Client: What is the target, and where does the binder sit?

Consultant: It is a DUF5318 family protein from Actinomadura. The binder, a nanobody, is modelled against tyrosine-rich strands bordered by helices and loops bearing charged residues. All structures and binding effects here are predicted, not measured.

Client: These are the sequences, each numbered sequentially rather than by an antibody scheme.

Target: MWSRRLIVEYGLARRAALAELQSGHLTMADACDAHPYLLRAAKYHGEPTDERCPVCRRERLTHVTYVYGDELGRYAGRVKTTDELAEMAHEYGEFRVYVVEVCQSCAWNHLTVSYVLGHGEHPAASGDEPR

Starting binder: EVQLVESGGGLVRAGGSLRLSCAASLRTRNYYLYLIGWFRQDPGKEREFVAAIALADDSTSYPDSVKGRFTISKDNARNAVYLQMNNLKPEDTAVYYCAVVHLLNAYSGEADYWGQGTQVTVSS

Modelled complex:
Amino acid sequence: MWSRRLIVEYGLARRAALAELQSGHLTMADACDAHPYLLRAAKYHGEPTDERCPVCRRERLTHVTYVYGDELGRYAGRVKTTDELAEMAHEYGEFRVYVVEVCQSCAWNHLTVSYVLGHGEHPAASGDEPR
Amino acid sequence: EVQLVESGGGLVRAGGSLRLSCAASLRTRNYYLYLIGWFRQDPGKEREFVAAIALADDSTSYPDSVKGRFTISKDNARNAVYLQMNNLKPEDTAVYYCAVVHLLNAYSGEADYWGQGTQVTVSS
């Protein structure tokens, strides 16, 4: 069982963004601005959820999970499934995981959570000690 | 709209230090899906990744060629990203560009927005 470390929850930021949209202090263009790469990832690699989009309410949100970290090399920024993360947690000492909710209809998108995975044993010769 | 303005380049002797600044203004509410990065390019060569900081959680990334010598940092109060370059070598000579890169595109060497660049010259 891999363990998540350094968990950051973005629920407060999400709620604030929705309140700004409702009050008119945030435009649809600034909130529903999912990057084309994110929309493509949601379409082909997204994991469905039971929650409806909080903006358009027409479609259920899709989660896109991607990874980042120096140990990943050219795999940084790659989209991963839950099963693939479990495999990576055994292979790499440390990498970050980002889970983004996306509405494929209106292009709403928001980070939900980020955390660190990996077996915790960094390559001794790496040399990058502080984070 | 995104505005990126680099500063802090110049001439420095080998072994010296230099700090680059990038004044970054991102309009998107979803800025945390992006990195601010530094790239460099010699004339006639491909652009090379140098450093990046993720806006979501300040996580950083460096290639082996600069790891331990360069440090990227962020100052939210000043809307600025810095690249501290220590123990500079002649091979660090290049035009340095600040860039905004979506996390899903982080490895490609492509960016959504580029600054105009600042010259760093390291003499022997």

Is the S59M variant predicted to bind more strongly than the start, or more weakly?

Consultant: Neither; it comes out equivalent. In CDR2, the binder's Ser59 touches target Arg96 and hydrogen-bonds to Tyr98. Methionine instead meets target Tyr68, Gly69 and Phe95, perhaps an even trade. The start remains the running best.

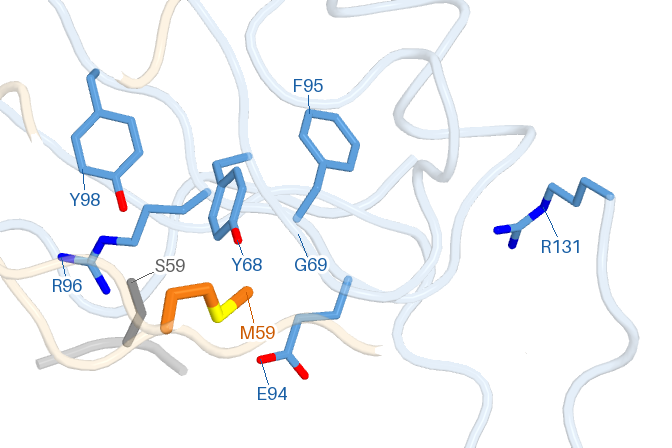
S59M near target Tyr68, Phe95 and Arg96, with the old side chain gray, the new one orange and target residues blue. Only one of the repeated predictions is pictured each time, with dashes for its possible hydrogen bonds; the text follows the consensus of the predictions, so the two can differ.

Client: Judge Y32R: does predicted binding drop?

Consultant: No, it climbs. Tyr32 in CDR1 rests on target Leu111; arginine keeps that contact and also reaches Tyr10. Its long stem and flat, charged tip may suit this aliphatic and aromatic patch. The substitution is carried forward.

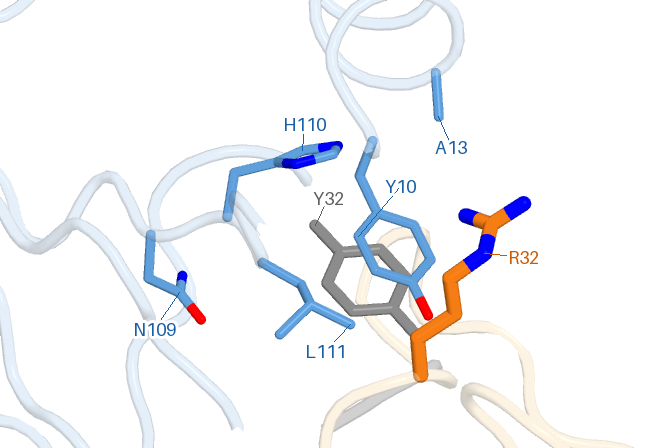
Y32R beside target Tyr10 and Leu111.

Client: Rate S59T: helps, hurts, or neutral?

Consultant: It helps predicted binding and joins the running best. Threonine stays against target Arg96, hydrogen-bonds to it instead of Tyr98, and touches Tyr68. Binder Ala54, Ala106 and Tyr107 gain contacts, while Ala56 loses target Tyr10 and Tyr98. Adding a methyl while keeping a hydroxyl may be its advantage over methionine.

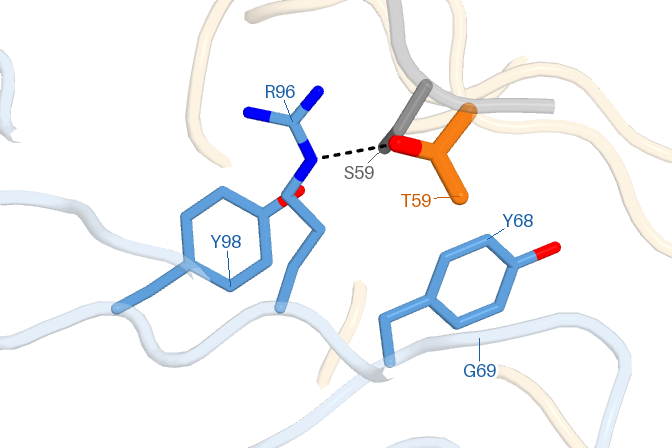
S59T with target Tyr68, Arg96 and Tyr98.

Client: I'd welcome your opinion on whether S61D pushes expected affinity up or down.

Consultant: Neither direction, it seems. Aspartate preserves this CDR2 position's contact with target Tyr68 and adds Asp70, but repulsion between the like charges may cancel any gain. Serine stays.

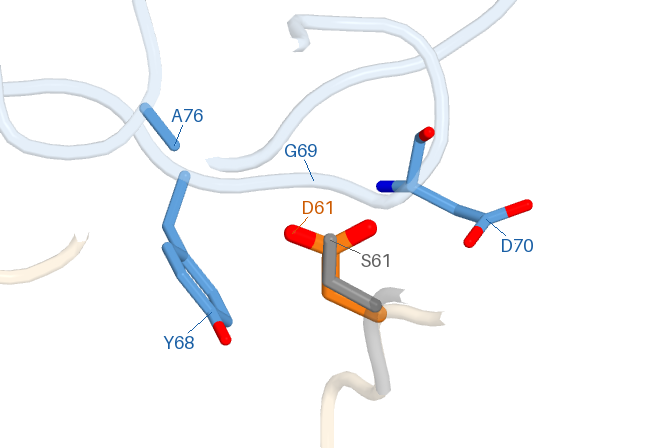
S61D near target Tyr68 and Asp70.

Client: In which direction does N30F push modelled binding?

Consultant: Downward. Asn30 in CDR1 hydrogen-bonds to target Asp33 and the backbone of Asn109. Phenylalanine can do neither and lies against target Leu26. Binder Thr28 also loses its bond to Asp33, and Arg29 leaves target Ala17 and Leu26, suggesting that the asparagine anchors this stretch of loop.

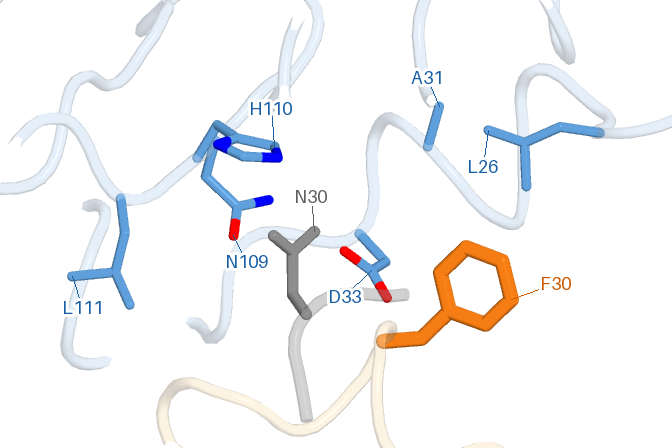
N30F among target Leu26, Asp33 and Asn109.

Client: Which better describes L103I+Y107M: stronger than the running best, or weaker?

Consultant: Stronger, by prediction, so both CDR3 substitutions are kept. Ile103 holds target Tyr66 and Tyr68 but gives up Tyr98. Met107 keeps target Arg74 and exchanges Gly73 for Ala76, while binder Ala106 eases away from Tyr68 and Ala76. A better shape fit is possible, but the contacts don't clearly explain the gain, and neither substitution can take sole credit.

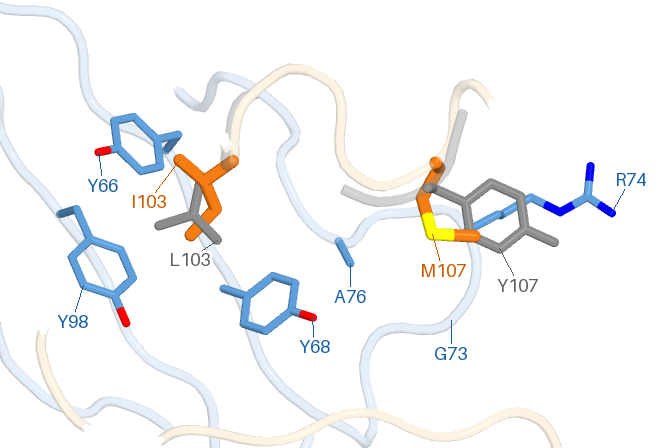
L103I+Y107M with target Tyr66, Tyr68, Arg74 and Ala76.

Client: Judge D57S: does computed binding drop?

Consultant: Yes, it drops. Asp57 in CDR2 lies against target Arg96 and Tyr98, with a salt bridge to the former and a hydrogen bond to the latter. Serine retains only the hydrogen bond. Binder Ala56 regains Tyr98, which apparently cannot make up for the missing charge pair.

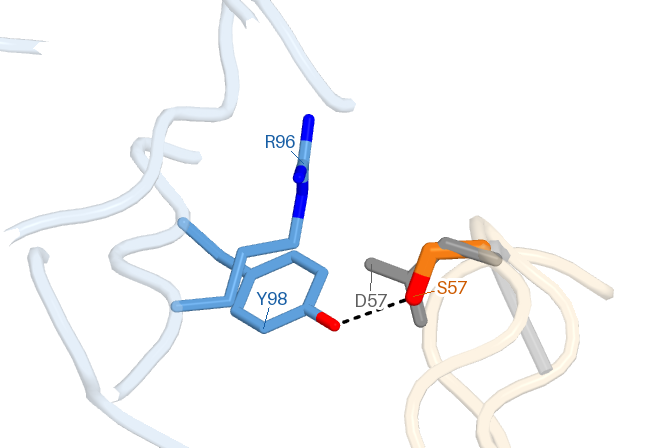
D57S beside target Arg96 and Tyr98.

Client: Does S61H help, hurt, or leave things alone?

Consultant: It hurts predicted binding badly. Histidine touches target Tyr68, as serine does, and even hydrogen-bonds to Asp70. Binder Asn30 and Ala56 gain contacts, but Thr59 comes off Tyr68. The ring may crowd this area, though the contacts hardly explain so large a loss.

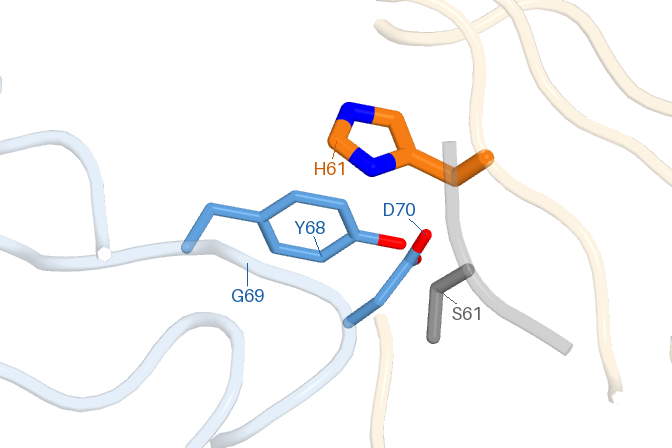
S61H near target Tyr68, Gly69 and Asp70.

Client: Would you expect I103F+L104D to push affinity up or down?

Consultant: Down, the predictions say. Phe103 adds target Tyr98 to Tyr66 and Tyr68. Asp104 keeps target Tyr37 and Tyr66, hydrogen-bonding to the latter, but loses leucine's contact with Leu38. Placing a charge in this greasy patch is probably costly, although the step doesn't separate that from phenylalanine's bulk.

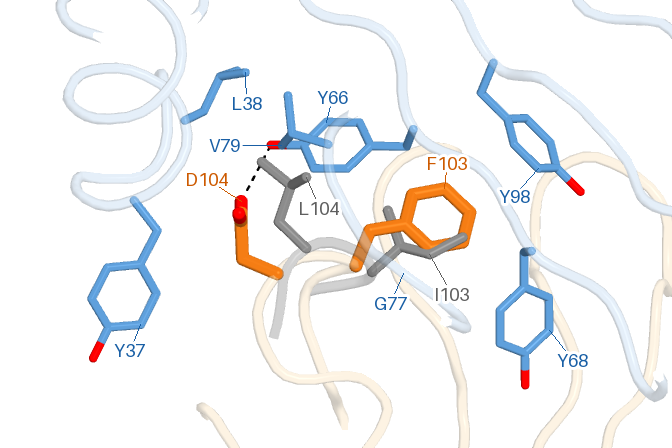
I103F+L104D among target Tyr37, Leu38, Tyr66 and Tyr98.

Client: Which way does L33I move predicted binding?

Consultant: Nowhere; it stays put. Leu33 in CDR1 sits on target Val100 and Leu111, whereas isoleucine meets Leu38 and Tyr66. One hydrophobic resting place seems as good as the other, and leucine is retained.

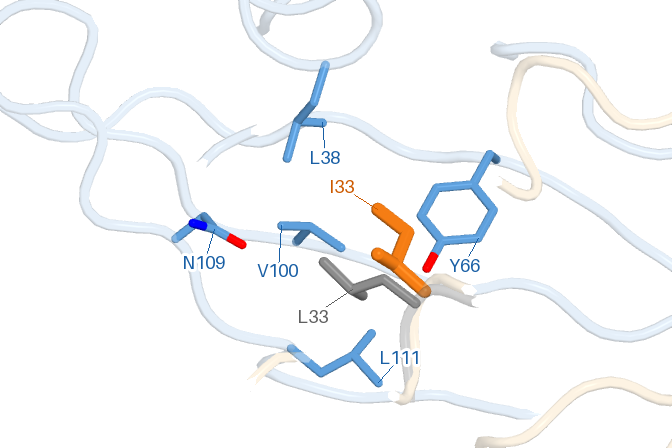
L33I with target Leu38, Tyr66, Val100 and Leu111.

Client: Is L104I+A106I modelled as stronger or weaker than the running best?

Consultant: Neither; it is about equal and isn't adopted. Ile104 meets the same target residues as leucine: Tyr37, Leu38 and Tyr66. Ile106 settles against target Ala76, which alanine only grazes, and binder Ser61 gains a hydrogen bond to Tyr68. These additions bring no evident net benefit.

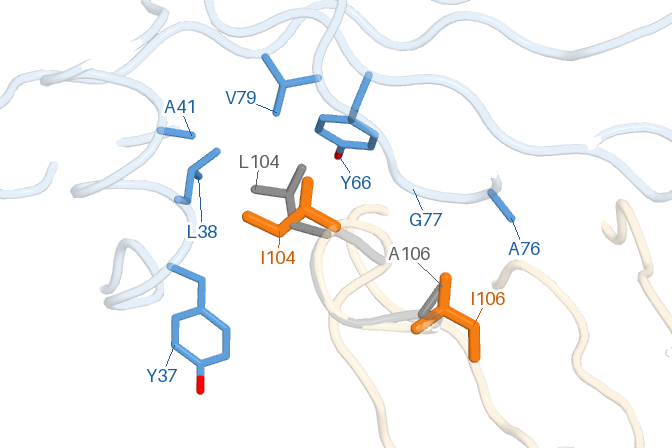
L104I+A106I near target Tyr37, Leu38, Tyr66 and Ala76.

Client: Judge N30L+D57Y: does expected binding drop?

Consultant: Yes, steeply. The variant cannot be placed reliably on the target, so its new contacts are unknown. It removes both the binder amide that bonds to target Asp33 and Asn109 and the carboxylate that pairs with Arg96, plausibly too much polar anchoring to lose.

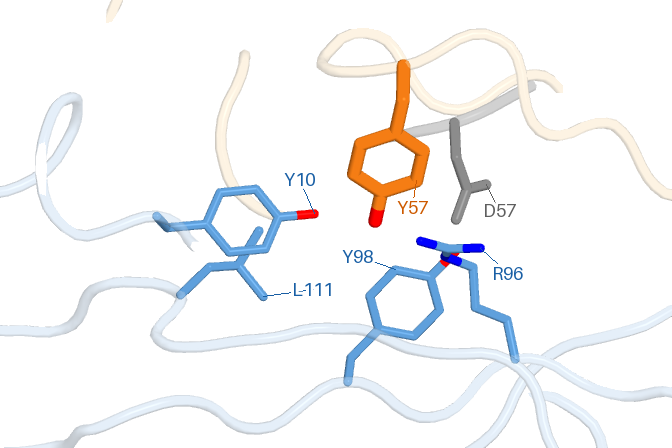
D57Y with target Tyr10, Arg96 and Tyr98.

Client: Rate R29G+L35K: helpful, harmful, or neutral?

Consultant: Very harmful to predicted binding. In CDR1, Gly29 makes a backbone hydrogen bond with target Asp30 but forfeits arginine's salt bridge to Glu20 and its contacts with Ala17 and Leu26. Lys35 still touches target Tyr68, and the backbone of binder Ile103 bonds to it, yet Thr59 and Ser61 slip off that ring. The missing side chain, the new charge, or both could be responsible.

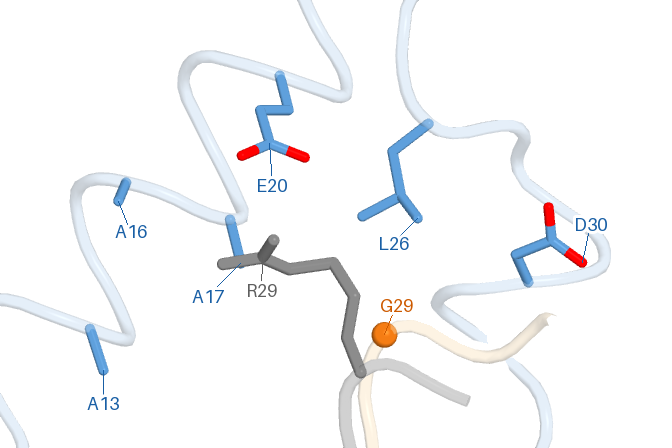
R29G near target Ala17, Glu20, Leu26 and Asp30.

Client: In your opinion, does R29Y send computed affinity up or down?

Consultant: Neither, it seems. Tyrosine loses the salt bridge but still covers target Ala17 and Leu26, and hydrogen-bonds to His110 and the Ala13 backbone. The charge therefore looks replaceable when other contacts compensate. Arginine stays.

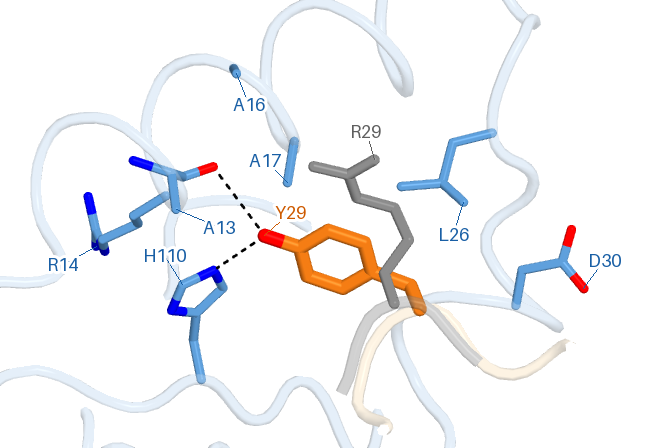
R29Y among target Ala13, Ala17, Leu26 and His110.

Client: In which direction does N105L push binding?

Consultant: Nowhere, according to the prediction. Asn105 in CDR3 leans on target Tyr37; leucine does too and adds His35, without apparent reward. The running best is unchanged.

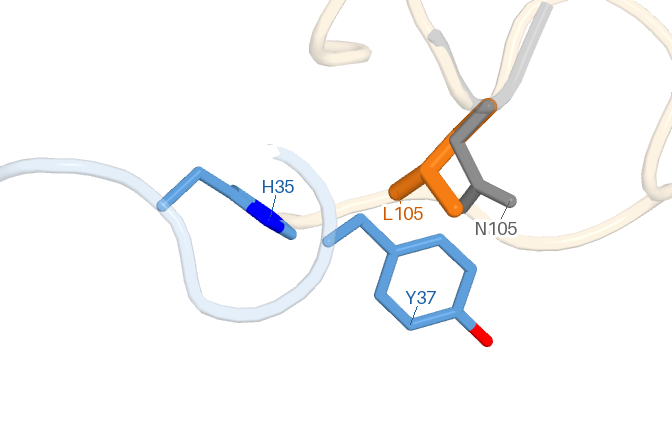
N105L beside target His35 and Tyr37.

Client: Does predicted binding fall with Y34R?

Consultant: Yes, it falls. Tyr34 in CDR1 only brushes target His35, and arginine finds no lasting partner. Binder Asn30 meanwhile loses its hold on target Asn109, so the tyrosine may matter by supporting the loop's shape.

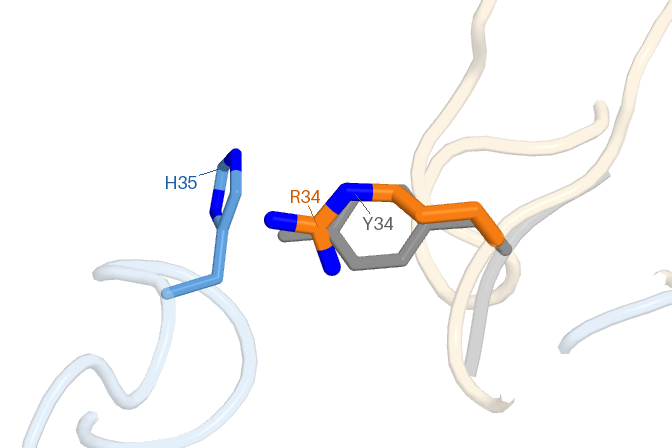
Y34R near target His35.

Client: Rate Y34F+L35M: helps, hurts, or neutral?

Consultant: It hurts modelled binding severely. Phe34 makes fuller contact with target His35, and Met35 lies on Tyr68 as leucine does. Those contacts don't explain the loss, and this step cannot assign it to either substitution.

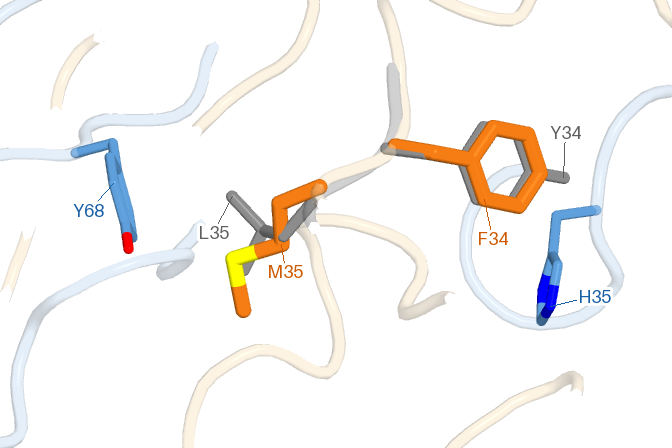
Y34F+L35M with target His35 and Tyr68.

Client: Which design comes out best overall?

Consultant: The one carrying Y32R+S59T+L103I+Y107M. It is predicted to bind far better than the start, and its interface is modelled with confidence.

Final binder: EVQLVESGGGLVRAGGSLRLSCAASLRTRNYRLYLIGWFRQDPGKEREFVAAIALADDTTSYPDSVKGRFTISKDNARNAVYLQMNNLKPEDTAVYYCAVVHILNAMSGEADYWGQGTQVTVSS

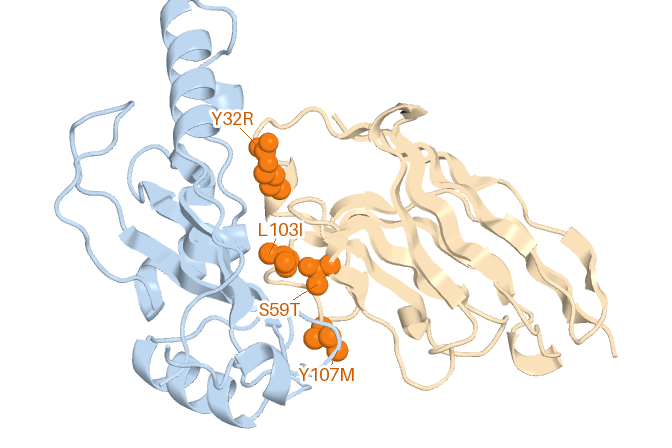
The final complex, with the target pale blue, the binder pale orange and the side chains changed by Y32R+S59T+L103I+Y107M as orange spheres.

Client: So what does this target want from a binder?

Consultant: The predictions favor compact side chains over its central tyrosines, with polar anchors around them. Binder Leu35, Thr59, Ser61 and Ile103 gather on target Tyr68, while branched aliphatic residues suit binder positions 33 and 104. For anchors, they favor Asn30 facing target Asp33 and Asn109, and Asp57 facing target Arg96. Longer side chains fit elsewhere: arginine at 32, arginine or tyrosine at 29, and methionine at 107, which is supported only together with Ile103.

They argue against hydrophobic replacements for binder Asn30, removing the charge at 57, histidine at 61 and arginine at 34. Aspartate at 104, glycine at 29 and replacements for Leu35 also look risky, though each appears only in a paired substitution. An added contact alone often fails to improve predicted binding, so check what its neighbors give up.